# Reading a nanobody interface on nitrate reductase

The starting design was a 117-residue nanobody (VHH) set against a nitrate reductase sequence from Rhizobiaceae, possibly a single domain. All structures and outcomes here were computed, not measured.

Target: MNPLSRGSGGLLGRTREIKAWTRDIFNLPEDALVSVNELACHLPGCPPKETVVLMMFSDQTVQVSIHKAILEVTKEDISRTFSAAAANSN

Starting design: QVQLQESGGGLVEAGGSLRLSCLGSGLVENFMAAGWFRQAPGKEREFVASIYLRSGITNYADSVKGRFTISRDNAKNTVYLQMSSLKPEDTAVYYCAGLTWSLRFVWGQGTQVTVSS

In silico complex, binder last:
Amino acid sequence: MNPLSRGSGGLLGRTREIKAWTRDIFNLPEDALVSVNELACHLPGCPPKETVVLMMFSDQTVQVSIHKAILEVTKEDISRTFSAAAANSN
Amino acid sequence: QVQLQESGGGLVEAGGSLRLSCLGSGLVENFMAAGWFRQAPGKEREFVASIYLRSGITNYADSVKGRFTISRDNAKNTVYLQMSSLKPEDTAVYYCAGLTWSLRFVWGQGTQVTVSS
Repeated sequence: MNPLSRGSGGLLGRTREIKAWTRDIFNLPEDALVSVNELACHLPGCPPKETVVLMMFSDQTVQVSIHKAILEVTKEDISRTFSAAAANSN
Repeated sequence: QVQLQESGGGLVEAGGSLRLSCLGSGLVENFMAAGWFRQAPGKEREFVASIYLRSGITNYADSVKGRFTISRDNAKNTVYLQMSSLKPEDTAVYYCAGLTWSLRFVWGQGTQVTVSS
């Protein structure tokens, strides 16, 4: 049994949820693609794990970063992108 | 060259209400989200509320939940902040901000809100 094919409760399940939340919050057109990837650093002193959400349109890609592992990401993390971006824009 | 213009600020008594407006030519076309920030004297600028312009999904700072409502009128290129149950600690300059699809901010000039006790 391939665990990746069963997907609703694990990493694949959360990845699908993150994609669905992203489509809902940003109201993405049907032809936009959403990619969800986790970056991890194995070196000492590296920053924490990061989930990168890419929204790929025909003419551009928009990247949102969440400083959490995929399994820890919530819908609220995605919807708070506006406030998080402003805190860093000074 | 999108510009944002706030209006509706002023002096209001505690417990009162006020509605701020933010007008931007092409607001819905140029921005994924818009929102409000405020800066009180002697404090850092803080997030108040945001709305994703296509979906209508909103977020609020804890300090304003239940008292403030953000909304949009896409046909008028306008975002509103309905402020109710105002307190003296809500006194601040309120800034409209728009977040482009490149995740860059465009800021308005600000409008003063003063809540007297």

Numbering is sequential along each chain, rather than by an antibody scheme. The target helix bearing F82 lay against binder A33, F37, F47, S50, L99 and F105. In CDR2, Y52 hydrogen-bonded to the backbone of target S79, T81 and F82. From CDR3, W101 reached target F26, F57 and V62.

Changed residues always belong to the binder. Each variant was built on and compared with the incumbent, the best design so far.

## S50D, Y52F and F105V

This variant ranked about level, leaving the start as incumbent. D50 still touched target F82, and V105 added target S89. F52 kept its packing but, lacking a hydroxyl, lost the backbone hydrogen bonds. Gains and losses may have cancelled.

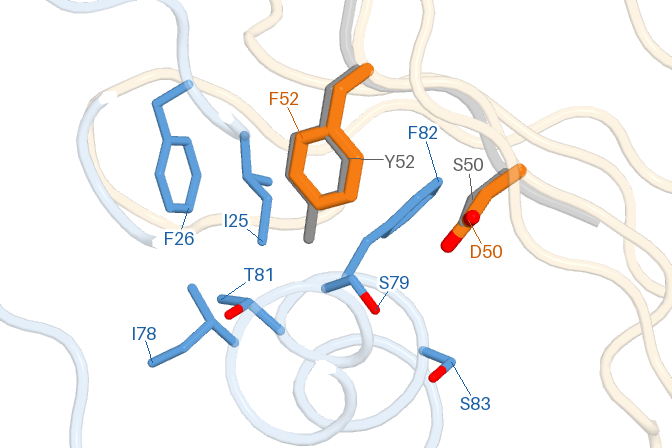
Y52F and S50D near target I25, F26 and F82, with old side chains gray, new ones orange and target residues blue. Only one of the repeated predictions is pictured each time, with dashes for its possible hydrogen bonds; the text counts only contacts that most of the models share.

## S55R, N59R and L103M

The variant ranked far worse, with no reliable pose. S55 had hydrogen-bonded to target I25, N59 to target S79, and L103 had rested on target V62. Long arginines may have been awkward replacements for the short CDR2 side chains.

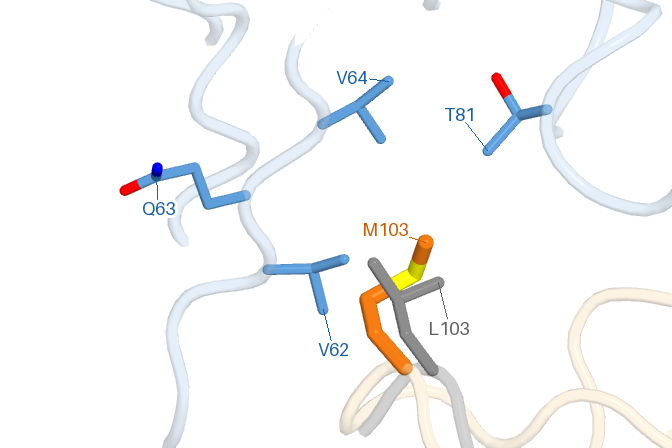
L103M beside target V62, Q63 and V64.

## N59V and F105V

This pair made a better predicted binder and became the incumbent. V59 gave up a hydrogen bond but stayed against target S79. In CDR3, V105 left target F82 and reached S89, while binder A97 gained contact with F82 and W107 with A86. Removing the ring perhaps let the helix settle closer.

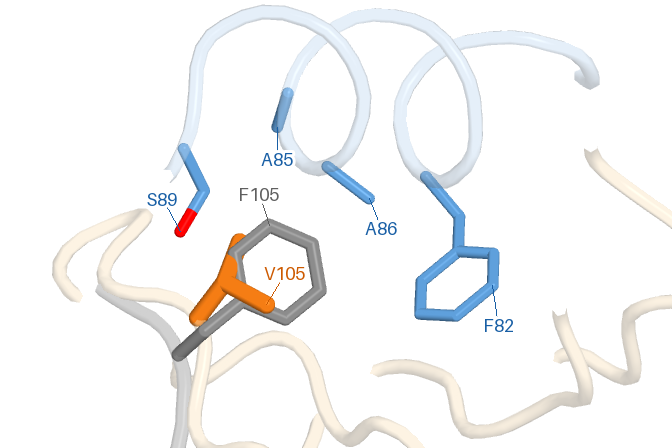
F105V with target F82, A85, A86 and S89.

## G35I, S50W and R54L

These changes ranked far worse, and the complex could not be placed confidently. G35 had grazed target F82 and S50 had packed against it, so added bulk probably crowded that ring. R54L also replaced a polar neighbour of target N27.

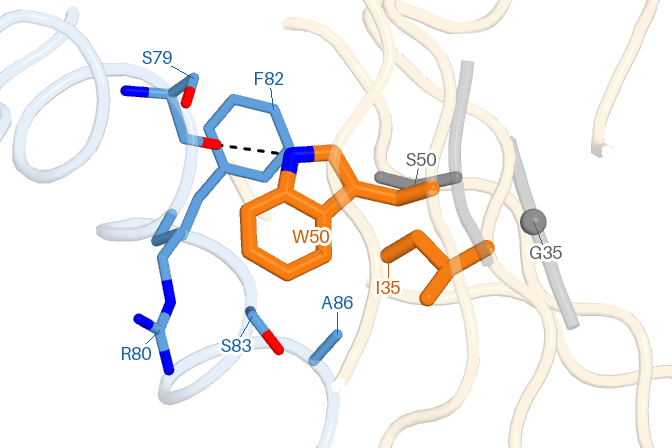
S50W and G35I around target F82 and S83.

## F31A, A33G and V105S

The result ranked better and took over as incumbent. S105 kept target A86 and hydrogen-bonded to S89, a suitable partner for a small hydroxyl. G33 now only brushed target F82, while binder Y52 gained packing there and A97 lost it. Position 31 had no steady contact before or after.

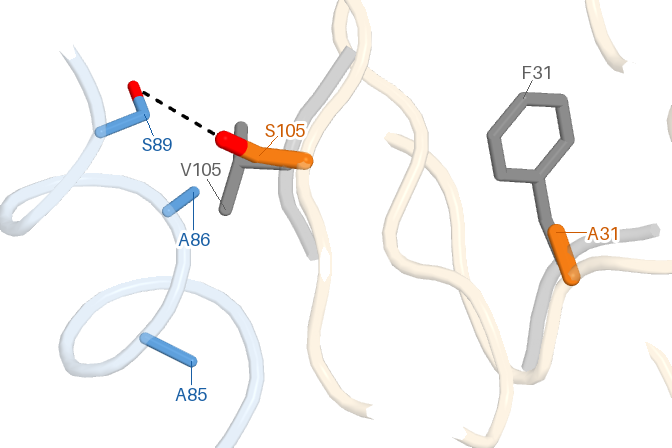
V105S and F31A, with target A85, A86 and S89.

## G35L, Y52S and G98P

This was a far poorer predicted binder, lacking a dependable pose. Serine could hardly replace the Y52 ring across target I25, F26, S79 and F82. Both glycines had bordered F82, where leucine might crowd and proline might strain the binder's backbone.

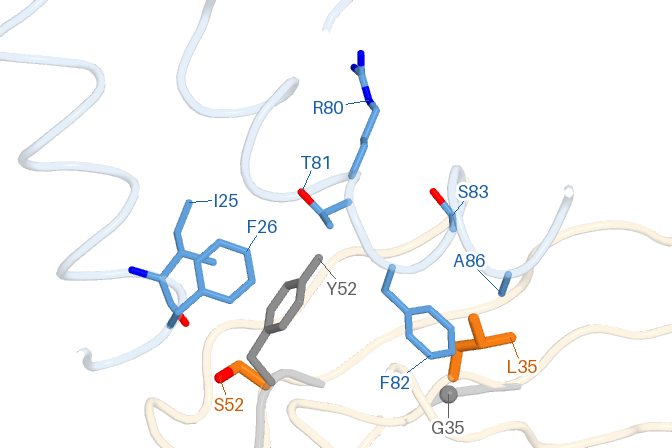
Y52S and G35L near target F26 and F82, with the variant laid onto the earlier pose.

## Y52W and V59Y

The variant ranked worse. W52 kept the hydrogen bond to target S79 but lost those to T81 and F82. Y59 left S79 for target R80 and E76, hydrogen-bonding to the latter. Binder W101 lost target F26, suggesting that the larger rings shifted the fit.

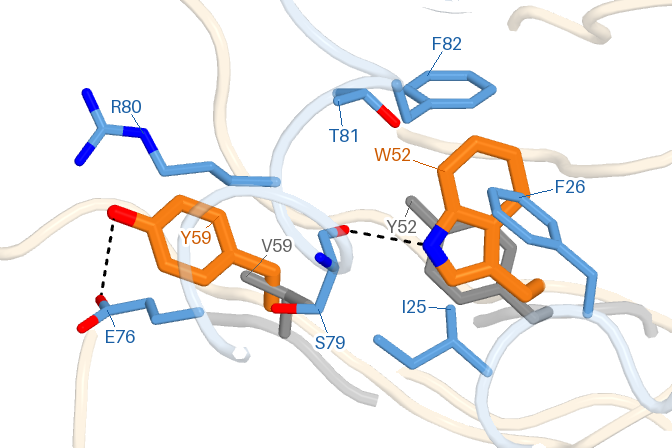
Y52W and V59Y among target F26, E76, S79 and R80.

## Y52T and I57H

Together these ranked far worse and gave no trustworthy pose. Threonine lacked tyrosine's reach, and histidine put a polar ring where I57 had touched target D24 and I25. Since the F52 variant had held level, losing the ring plausibly mattered more than losing its hydrogen bonds.

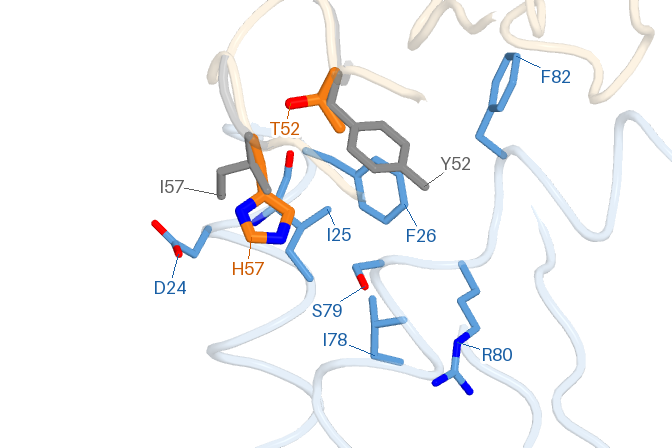
Y52T and I57H near target D24, I25 and F26, overlaid on the earlier pose.

## G35R, R54G and W101V

The ranking was far worse, and the binding position uncertain. Valine was unlikely to span target F26, L28 and F57 as W101 had. R54 had hydrogen-bonded to target F26 and N27, and G35R introduced bulk and charge beside target F82.

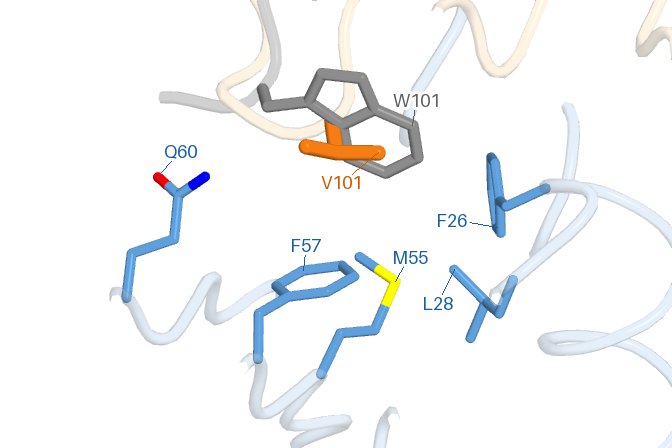
W101V facing target F26, L28 and F57.

## S50Q, L99G and L103F

A far poorer predicted binder resulted, without a convincing pose. L99G removed the side chain covering target T81, F82 and A85. The other changes enlarged residues already touching target F82 and V62, so either a gap or crowding could have been responsible.

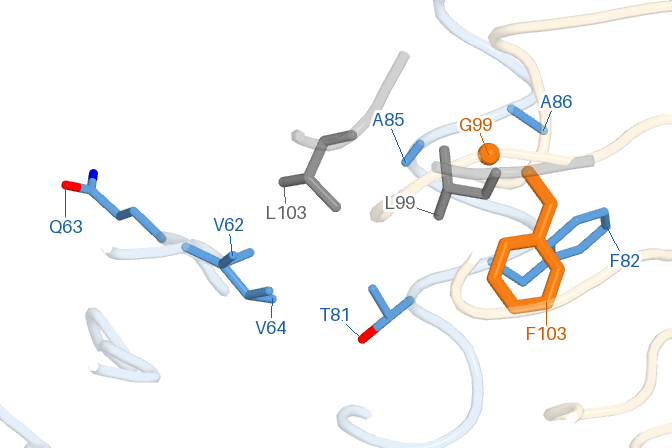
L99G and L103F near target V62 and F82, superimposed on the earlier pose.

## A34V and L103E

This pair ranked far worse, leaving no credible pose. Glutamate put a charge where L103 had met the nonpolar target V62, probably a poor match. A34 had scarcely touched target F82, so valine might instead have disturbed the nanobody's own packing.

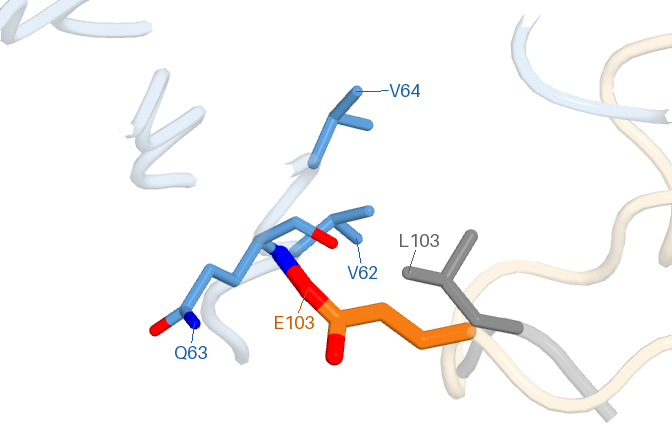
L103E beside target V62, Q63 and V64.

## G33D, I57V and L99A

The variant ranked far worse and could not be positioned reliably. G33D brought a charge near target F82, while L99A shortened a side chain covering it. I57V trimmed the residue against target D24 and I25.

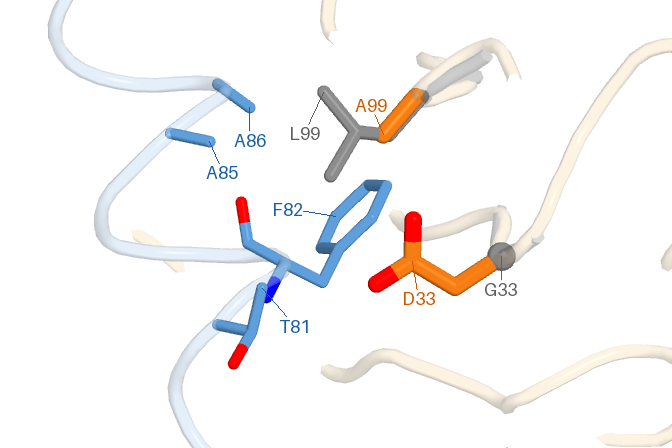
L99A and G33D near target F82 and A85, laid onto the earlier pose.

## G33L and S55D

Predicted binding was far poorer, with no dependable pose. Leucine may have overfilled the space beside target F82. S55 had hydrogen-bonded to the backbone of target I25, and aspartate, normally unable to donate such a bond, also brought its charge near target D24.

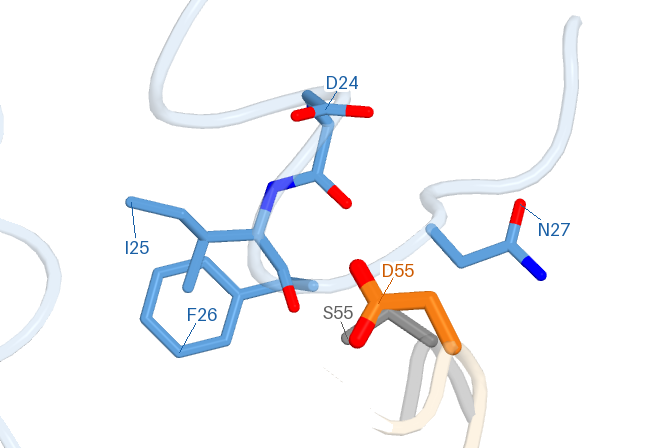
S55D beside target D24 and I25, overlaid on the earlier pose.

## A34P, G35A and W101H

This combination ranked far worse, its pose uncertain. Histidine offered target F26, L28 and F57 a smaller, more polar ring than tryptophan. Proline and alanine may also have distorted or crowded the binder beside target F82.

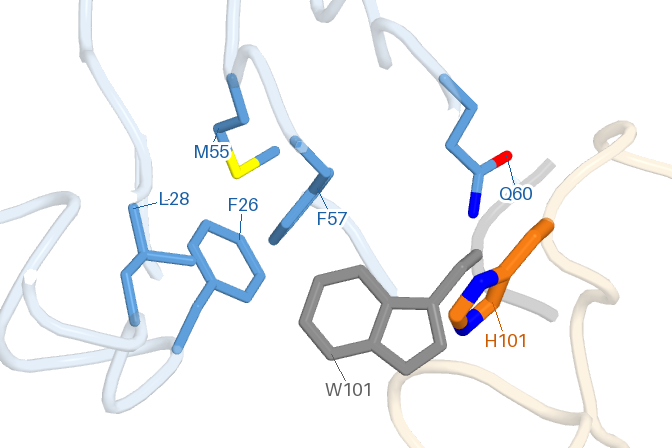
W101H facing target F26, L28 and F57.

## N30S, I57V and A97V

The variant ranked better and became the incumbent. V97 packed against target F82, which alanine had only grazed, plausibly filling a gap. Binder F37 gained target A87, while W107 lost A86. V57 retained just a faint touch on target I25, and position 30 still made no steady contact. I57V was evidently tolerable here, pointing to G33D or L99A in its earlier combination.

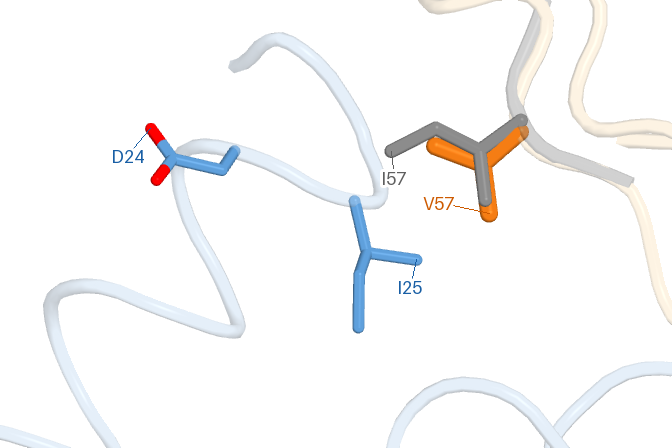
I57V beside target D24 and I25.

## G98S, L99I and S105T

These changes ranked worse. S98, like glycine, hardly touched target F82, and I99 kept F82 and A85. T105 retained the hydrogen bond to target S89, and binder W107 gained another. The contacts did not explain the decline.

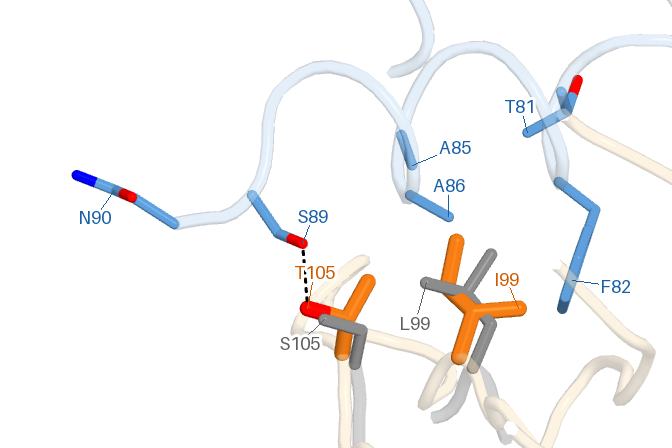
L99I and S105T along target F82, A85, A86 and S89.

## The final design

The best design carried N30S, F31A, A33G, I57V, N59V, A97V and F105S. It ranked far better than the start, with a confidently predicted interface.

Final design: QVQLQESGGGLVEAGGSLRLSCLGSGLVESAMGAGWFRQAPGKEREFVASIYLRSGVTVYADSVKGRFTISRDNAKNTVYLQMSSLKPEDTAVYYCVGLTWSLRSVWGQGTQVTVSS

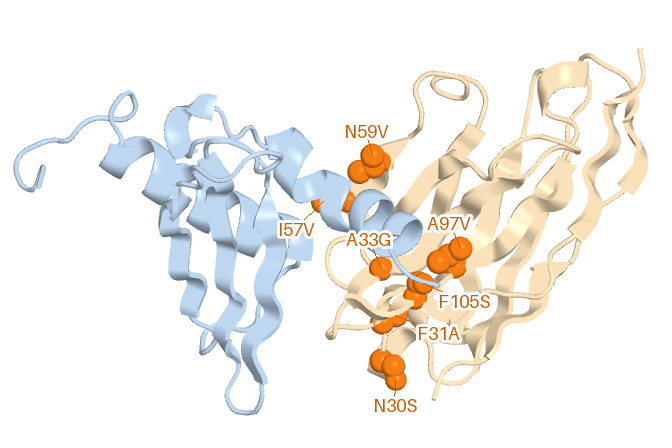
The final complex, with target pale blue, binder pale orange and side chains differing from the start as orange spheres.

## What this target wants

The predictions favor a close-fitting, largely nonpolar cradle for target F82, built from binder F37, F47, Y52, V97 and L99. Around it they favor small residues: glycine at binder 33, 35 and 98, alanine at 34 and serine at 50.

They also favor an aromatic ring at binder 52, with tyrosine adding hydrogen bonds to the helix backbone. Binder R54 and S55 suit the target backbone from I25 to N27, while W101 and L103 cover target F26, L28, F57 and V62. At the edges, compact V59 suits target S79, and S105 suits target S89.

The predictions disfavor crowding target F82, shrinking binder 52, 99 or 101, and placing charge against target V62. Because no change was tried alone, these preferences remain inferences from combinations.